The starting design is a 123-residue nanobody (VHH) against an MLLE-like domain-containing protein from Triticeae, possibly a single domain of it.

Target sequence: MLQDVNSQLNNVTQYVGTMAASLSASMAQEASQEDPQQKSKEKAISELARLSFTGSEIVEAATVFAKAPNQMNMMLALPENLRREYVLKMLSDEKKKHG

Starting design: EVQLLESGGGEVQPGGSLRLSCAASGFALSGDTLSWYRQAPGKQREWVSTINSDGDALYAESVKGRFTISRDNAKNTLYLQMSSLRAEDTAVYYCARLYYDEDDEDGEYIEVWGQGTLVTVKP

Here is the predicted structure of the unmutated complex.
Amino acid sequence: MLQDVNSQLNNVTQYVGTMAASLSASMAQEASQEDPQQKSKEKAISELARLSFTGSEIVEAATVFAKAPNQMNMMLALPENLRREYVLKMLSDEKKKHG
Amino acid sequence: EVQLLESGGGEVQPGGSLRLSCAASGFALSGDTLSWYRQAPGKQREWVSTINSDGDALYAESVKGRFTISRDNAKNTLYLQMSSLRAEDTAVYYCARLYYDEDDEDGEYIEVWGQGTLVTVKP
């Protein structure tokens, strides 16, 4: 029974990772026509999944990174323990622009 | 290739000031995100500051208001202006370029570090 629960948790983790990888691939395909930072965008999306952002937050952050690669580069250059906080502030700032 | 060379370290009294320099070669600083880290004796390497391509800067809480990160595009040099120095600022200071290599098929995360420059704040 405990092994079955751990297996199900691993399956959920892999599903989230697969969704993040698929989203990253779609973003990279669109950007690769004009964007020299395609691999960085793919890694940024994977990092968002590793940082336990929701699917909605990942989509919102990916949209920001596509329009403003310098914010993506900042996130990737920060220590891992500050990246989640940076993205939350980034997303909060985006809502202020639209709200 | 891509290289970072720190200088400007030395001994200072508490309350003193120093400016560290990091000369970059193999890439243009103006388009990149760059960081300063430090490592005190017996401690793990600690983040100090990061500046992005737009000039937006972030600082560790322990140095906010005392340290300023900047760059000189003409000299391809990153700076860390340190003021109001304290004993706890004693460390080897490193500049770093941390990025994903767009030429690598796996998108490997690349860490380029300088060799470091020692700052000693004497009591």
């Amino acid at each position: 029974m405990l092994q079955d629960v751990n297996s199900q948790l691993n399956n959920v983790t892999q599903y989230v990772g697969t969704m993040a990888a698929s989203l990253s691939a779609s973003m990279a395909q669109e950007a690769s026509q004009e964007d020299p930072q395609q691999k960085s965008k793919e890694k940024a999306i994977s990092e968002l999944a590793r940082l336990s952002f929701t699917g909605s937050e990942i989509v919102e952050a990916a949209t920001v990174f596509a329009k403003a690669p310098n914010q993506m580069n900042m996130m990737l250059a920060l220590p891992e323990n500050l990246r989640r906080e940076y993205v939350l502030k980034m997303l909060s700032d985006e809502k202020k622009k639209h709200g | 290739e891509v290289q970072l060379l720190e200088s400007g370290g030395g001994e200072v009294q508490p309350g003193g000031s120093l400016r560290l320099s990091c000369a970059a070669s193999g890439f243009a600083l103006s388009g990149d995100t760059l960081s300063w880290y430090r490592q005190a004796p017996g401690k793990q390497r600690e983040w100090v500051s990061t500046i992005n391509s737009d000039g937006d800067a972030l600082y560790a809480e322990s140095v906010k208001g005392r340290f300023t990160i900047s760059r000189d595009n003409a000299k391809n040099t990153l700076y860390l202006q340190m003021s109001s120095l304290r004993a706890e600022d004693t460390a080897v200071y490193y500049c770093a370029r941390l990025y994903y290599d767009e030429d690598d098929e796996d998108g490997e995360y690349i860490e380029v570090w300088g060799q470091g420059t020692l700052v000693t704040v004497k009591p």

All structures and outcomes here are predicted by computer, and none has been measured. Residues are numbered sequentially along each chain, not by an antibody scheme, and mutations are always in the binder.

The nanobody sits on a mostly helical surface. Its framework W47 lies against target L78, P79 and L82. In CDR2, T50, N52 and L58 gather around target M74, while D54 hydrogen-bonds to target N70. T33 in CDR1 and L98 in CDR3 meet target A77. Further along CDR3, Y100 rests on target K43 and L76, and E102 reaches the target stretch from P36 to S40.

## Variant 1: Y100F, E111R

Y100F with E111R ranks better than the start and is carried forward. The CDR3 ring, now without its hydroxyl, lies on target K39, S40 and K43. R111 hydrogen-bonds to the target A77 backbone, despite the like charge of target R83 nearby, whereas E111 had no lasting contact. Binder E108 gains a salt bridge to target K43, while binder D104 and D106 lose backbone hydrogen bonds. Either mutation could be responsible.

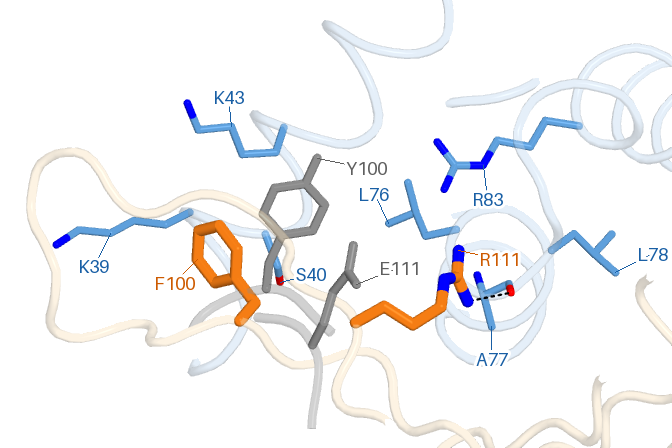
Y100F and E111R near target K39, S40, K43, A77 and R83, with old side chains gray, new ones orange and target residues blue. Here and below, any dashes link polar atoms that lie close in one sampled model; the discussion ignores those that don't recur across predictions.

## Variant 2: T33G, Y109V

T33G with Y109V scores far below variant 1, and the binder cannot be placed reliably. Glycine removes the side chain that met target N73 and A77. Valine lacks the ring that covered target S40, K43 and L76, so lost packing is a plausible cause.

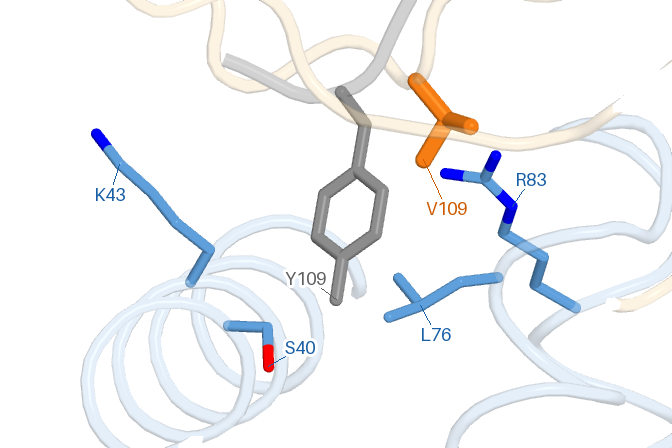
Y109V laid onto the earlier design's pose, by target S40, K43 and L76.

## Variant 3: T33V, N52Y, L58F

Together, T33V, N52Y and L58F are predicted to be severely damaging, leaving the pose uncertain. Binder N52 and L58 both touched target M74, where two aromatic rings may be too bulky. CDR1 also loses a hydroxyl beside target N73.

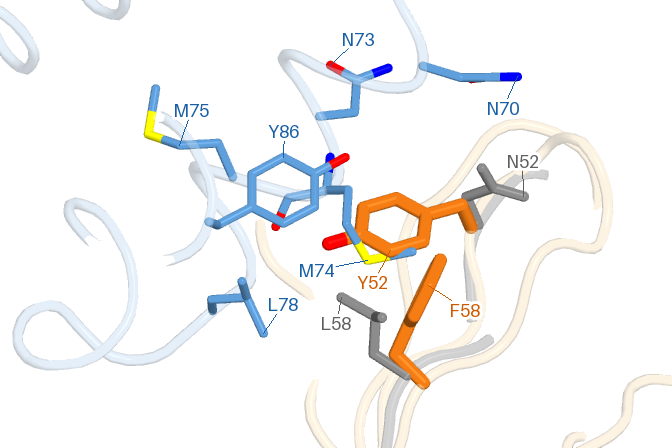
N52Y and L58F overlaid on the earlier pose, with target N70, M74, L78 and Y86.

## Variant 4: N52T, S53L

The CDR2 pair N52T and S53L ranks far worse, with no dependable model of the complex. Leucine cannot make serine's hydrogen bond to target N70, and branched threonine may fit poorly where asparagine met target N70 and M74.

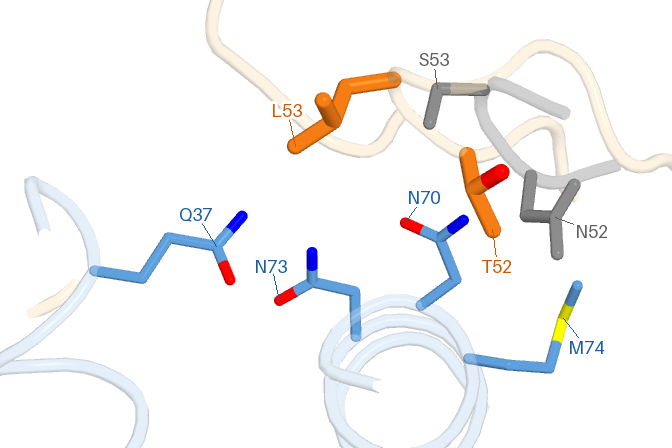
N52T and S53L with target N70, N73 and M74.

## Variant 5: S53L, F100Y, R111K

Combining S53L, F100Y and R111K puts the design far below variant 1. No clear binding mode emerges. The hydroxyl facing target N70 is again removed, and lysine may not reproduce arginine's bond to the target A77 backbone, though the restored tyrosine could also contribute.

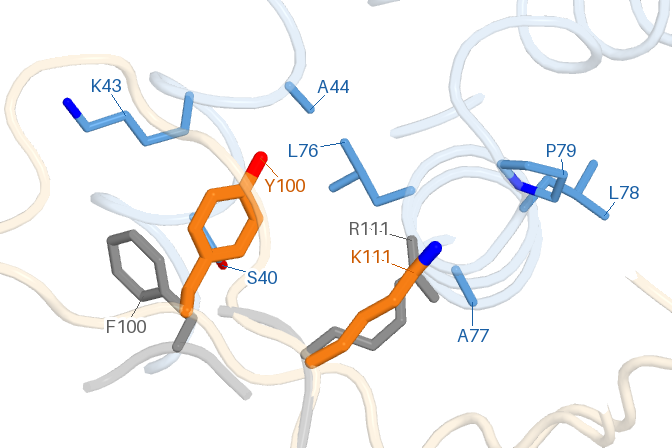
F100Y and R111K placed on the earlier pose, near target S40, K43 and A77.

## Variant 6: S35V, D56F, Y109F

S35V, D56F and Y109F rank much worse as a set, and their placement is unresolved. Binder S35 and D56 only grazed target A77 and M74, respectively. Y109F keeps the ring but drops the hydroxyl that probably bonded to the target S40 backbone, one possible reason for the decline.

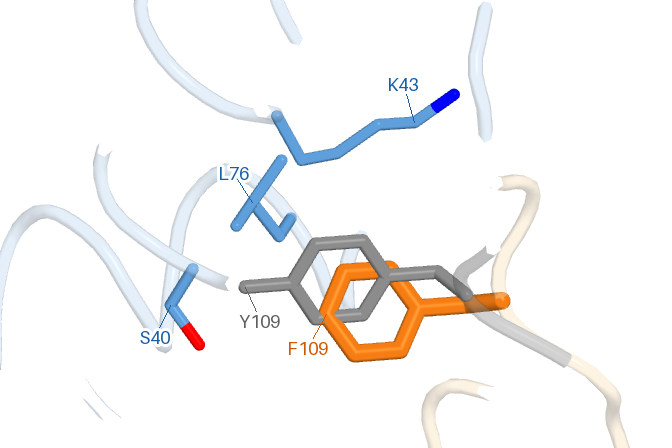
Y109F beside target S40, K43 and L76.

## Variant 7: D54G, F100Y

D54G with F100Y is predicted to be very damaging and yields no trustworthy pose. Glycine removes the carboxylate facing target N70 and may loosen CDR2, while tyrosine adds a hydroxyl to the ring lying on target K39, S40 and K43.

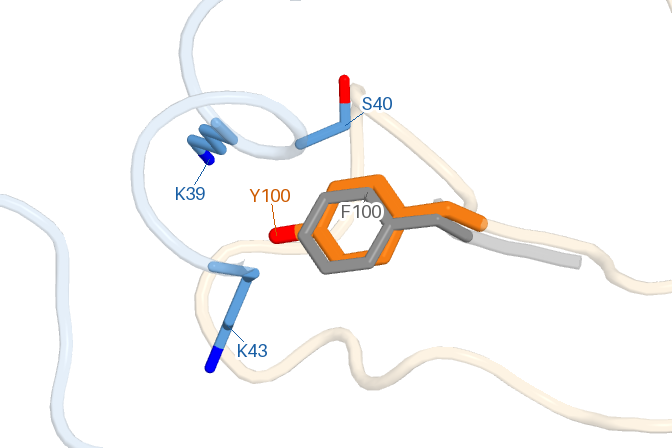
F100Y with target K39, S40 and K43.

## Variant 8: N52D, G107A

N52D with G107A scores above variant 1 and becomes the best design so far. D52 lies against target N70 and M74 as asparagine did, and A107, like glycine, only brushes target K43. The contacts do not explain the gain, although alanine might stiffen CDR3.

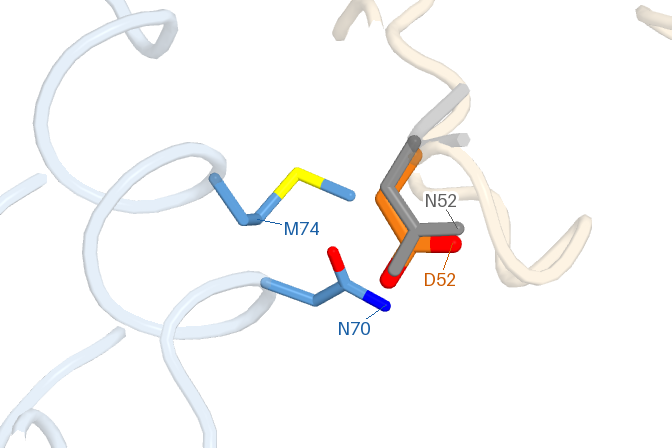
N52D next to target N70 and M74.

## Variant 9: D52N, F100Y

The reversions D52N and F100Y rank worse than variant 8. Both positions keep their partners, but binder E102 stops packing against target K39, and binder R111 loses a hydrogen bond to the target L78 backbone. This suggests that D52, F100 or both help seat the binder.

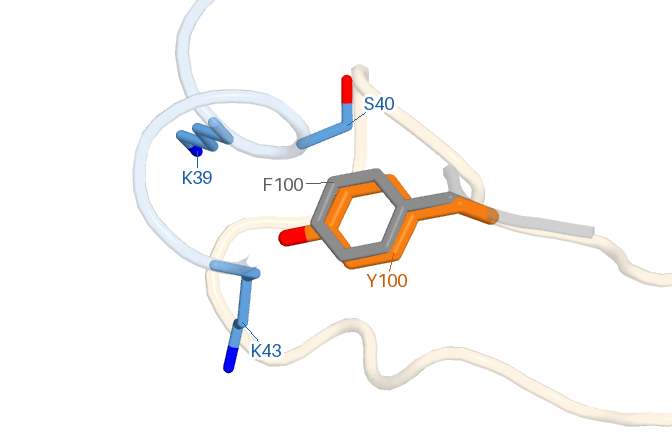
F100Y alongside target K39, S40 and K43.

## Variant 10: D56I, E102Q

With D56I and E102Q, the design scores far below variant 8 and has no settled pose. Binder E102 hydrogen-bonded to the backbone of target K39 and S40, near the start of a helix, where negative charge is generally favorable. Neutral glutamine may serve less well, though the hydrophobic isoleucine near target M74 could share the blame.

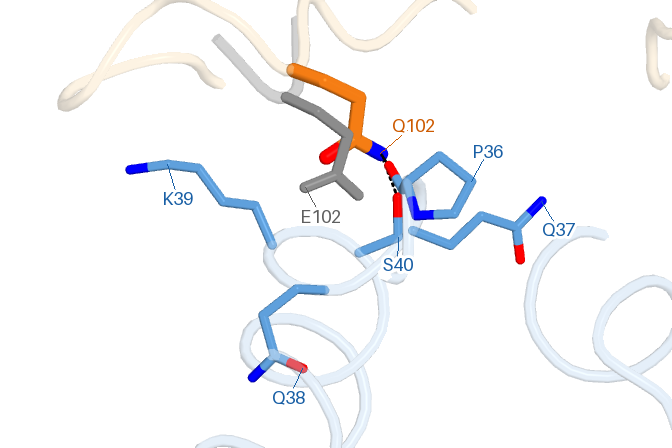
E102Q with target P36 through S40.

## Variant 11: T50V, R111P

T50V plus R111P ranks far worse, and the complex is poorly defined. Valine removes a hydroxyl beside target M74. Proline gives up arginine's bonds to the backbone of target A77 and L78 and may distort CDR3.

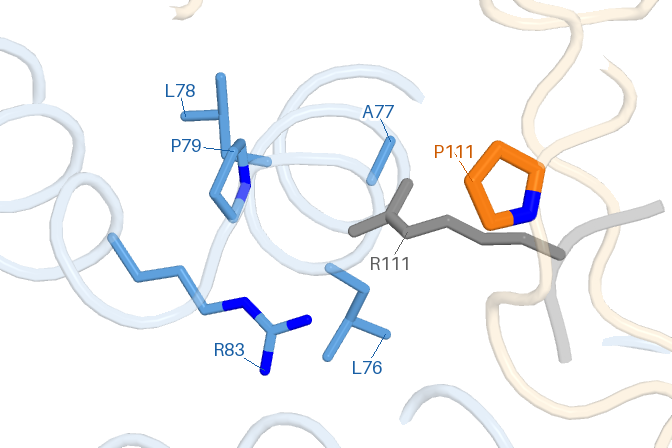
R111P near target A77, L78 and R83.

## Variant 12: T33V, D54G, E102D

T33V, D54G and E102D are predicted to be strongly damaging together, with no reliable placement. Polar groups disappear beside target N73 and N70. Aspartate keeps the charge at binder position 102 but may be too short to reach target K39 and S40.

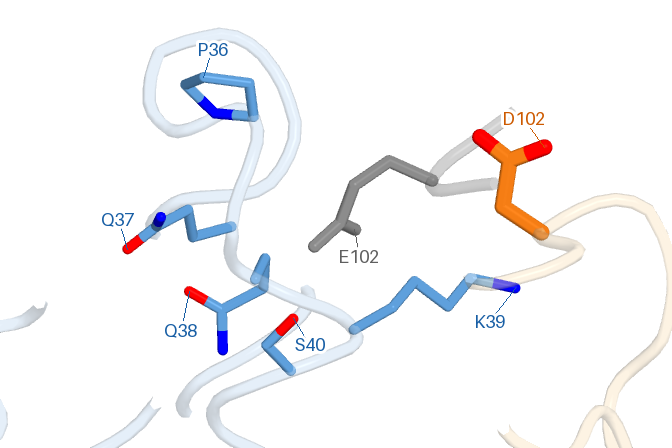
E102D beside target P36 through S40.

## Variant 13: S35Y, D54G

S35Y with D54G falls far below variant 8, and the binding mode is unclear. A large CDR1 ring may crowd target A77, which serine scarcely reached, while glycine again removes a hydrogen-bonding partner for target N70.

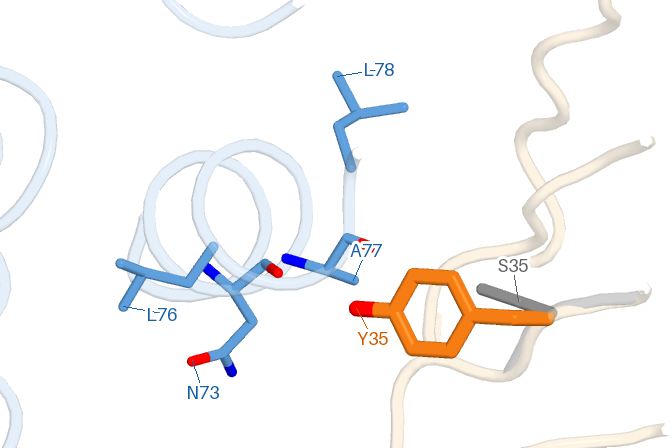
S35Y superimposed on the earlier pose, among target N73, L76, A77 and L78.

## Variant 14: T33Y, E102D

Pairing T33Y with E102D ranks much worse and gives no convincing pose. Tyrosine may overfill threonine's place against target N73 and A77, or the shorter acid may miss the backbone of target K39 and S40.

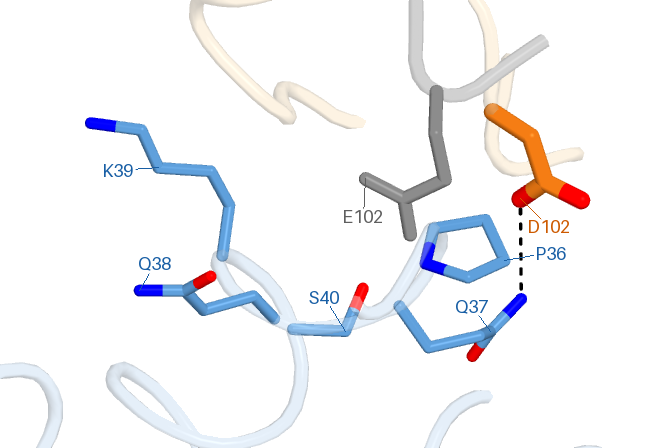
E102D with target P36, Q37, K39 and S40.

## Variant 15: D54Q, E108D, R111M

D54Q, E108D and R111M are predicted to be advantageous over variant 8, and all are kept. Q54 now packs against target N70, whose hydrogen bonds pass from binder S53 and D54 to D52. D108 touches target K43 without the former salt bridge, and binder L98 gains contact with target N73. M111 has no persistent target contact. Removing the positive charge near target R83 may outweigh arginine's lost backbone bonds, but that mutation is not tested alone.

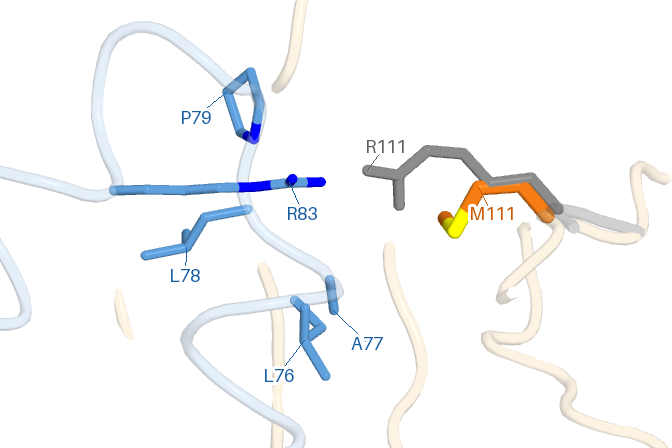
R111M near target A77, L78 and R83.

## Variant 16: L98F, M111R

L98F with M111R scores below variant 15. F98 keeps target L76 and A77 but loses target N73, as does binder T33. R111 regains its bond to the target A77 backbone, while binder Y109 loses its bond to target S40. The larger ring or the returning arginine may shift the loops.

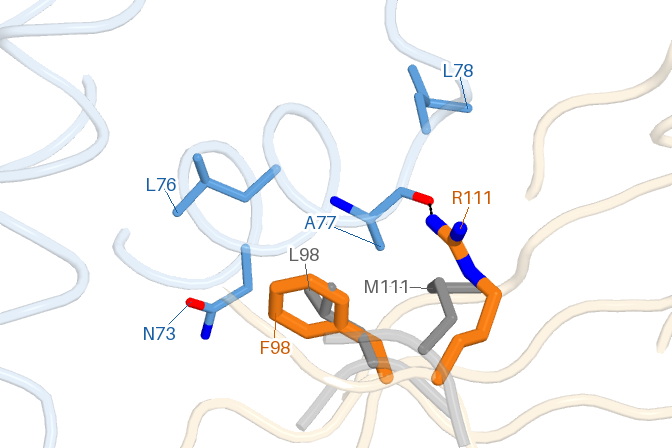
L98F and M111R with target N73, L76, A77 and L78.

## The resulting design

Variant 15 is the best overall, carrying N52D, D54Q, Y100F, G107A, E108D and E111M. It ranks far better than the start, and its predicted interface is moderately confident.

Final design: EVQLLESGGGEVQPGGSLRLSCAASGFALSGDTLSWYRQAPGKQREWVSTIDSQGDALYAESVKGRFTISRDNAKNTLYLQMSSLRAEDTAVYYCARLYFDEDDEDADYIMVWGQGTLVTVKP

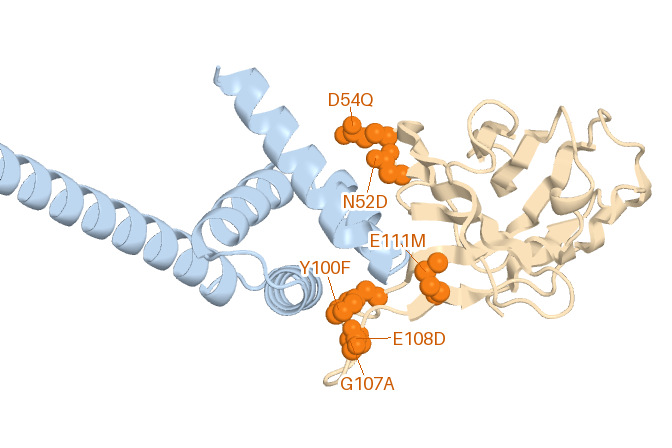
The final complex, with the target pale blue, the binder pale orange and side chains that differ from the start as orange spheres.

## What the target favors

The predictions favor a binder that covers the target's hydrophobic M74, L76, A77, L78 and P79 with W47, L58 and L98, flanked by compact threonines at 33 and 50. Around target N70, they favor polar CDR2 side chains, here D52, S53 and Q54. For target P36 to K43, the preferred CDR3 offers phenylalanine at 100, tyrosine at 109 and a glutamate at 102 long enough to reach the helix backbone. Binder position 111 can be neutral and make no steady contact, and a salt bridge from 108 appears dispensable.

The predictions argue against new aromatic bulk at binder positions 33, 35, 52, 56, 58 and 98, leucine at 53, glycine at 54, proline at 111, a shorter or neutral residue at 102, and loss of the Y109 hydroxyl. Because every variant combines mutations, these preferences for individual positions remain inferences.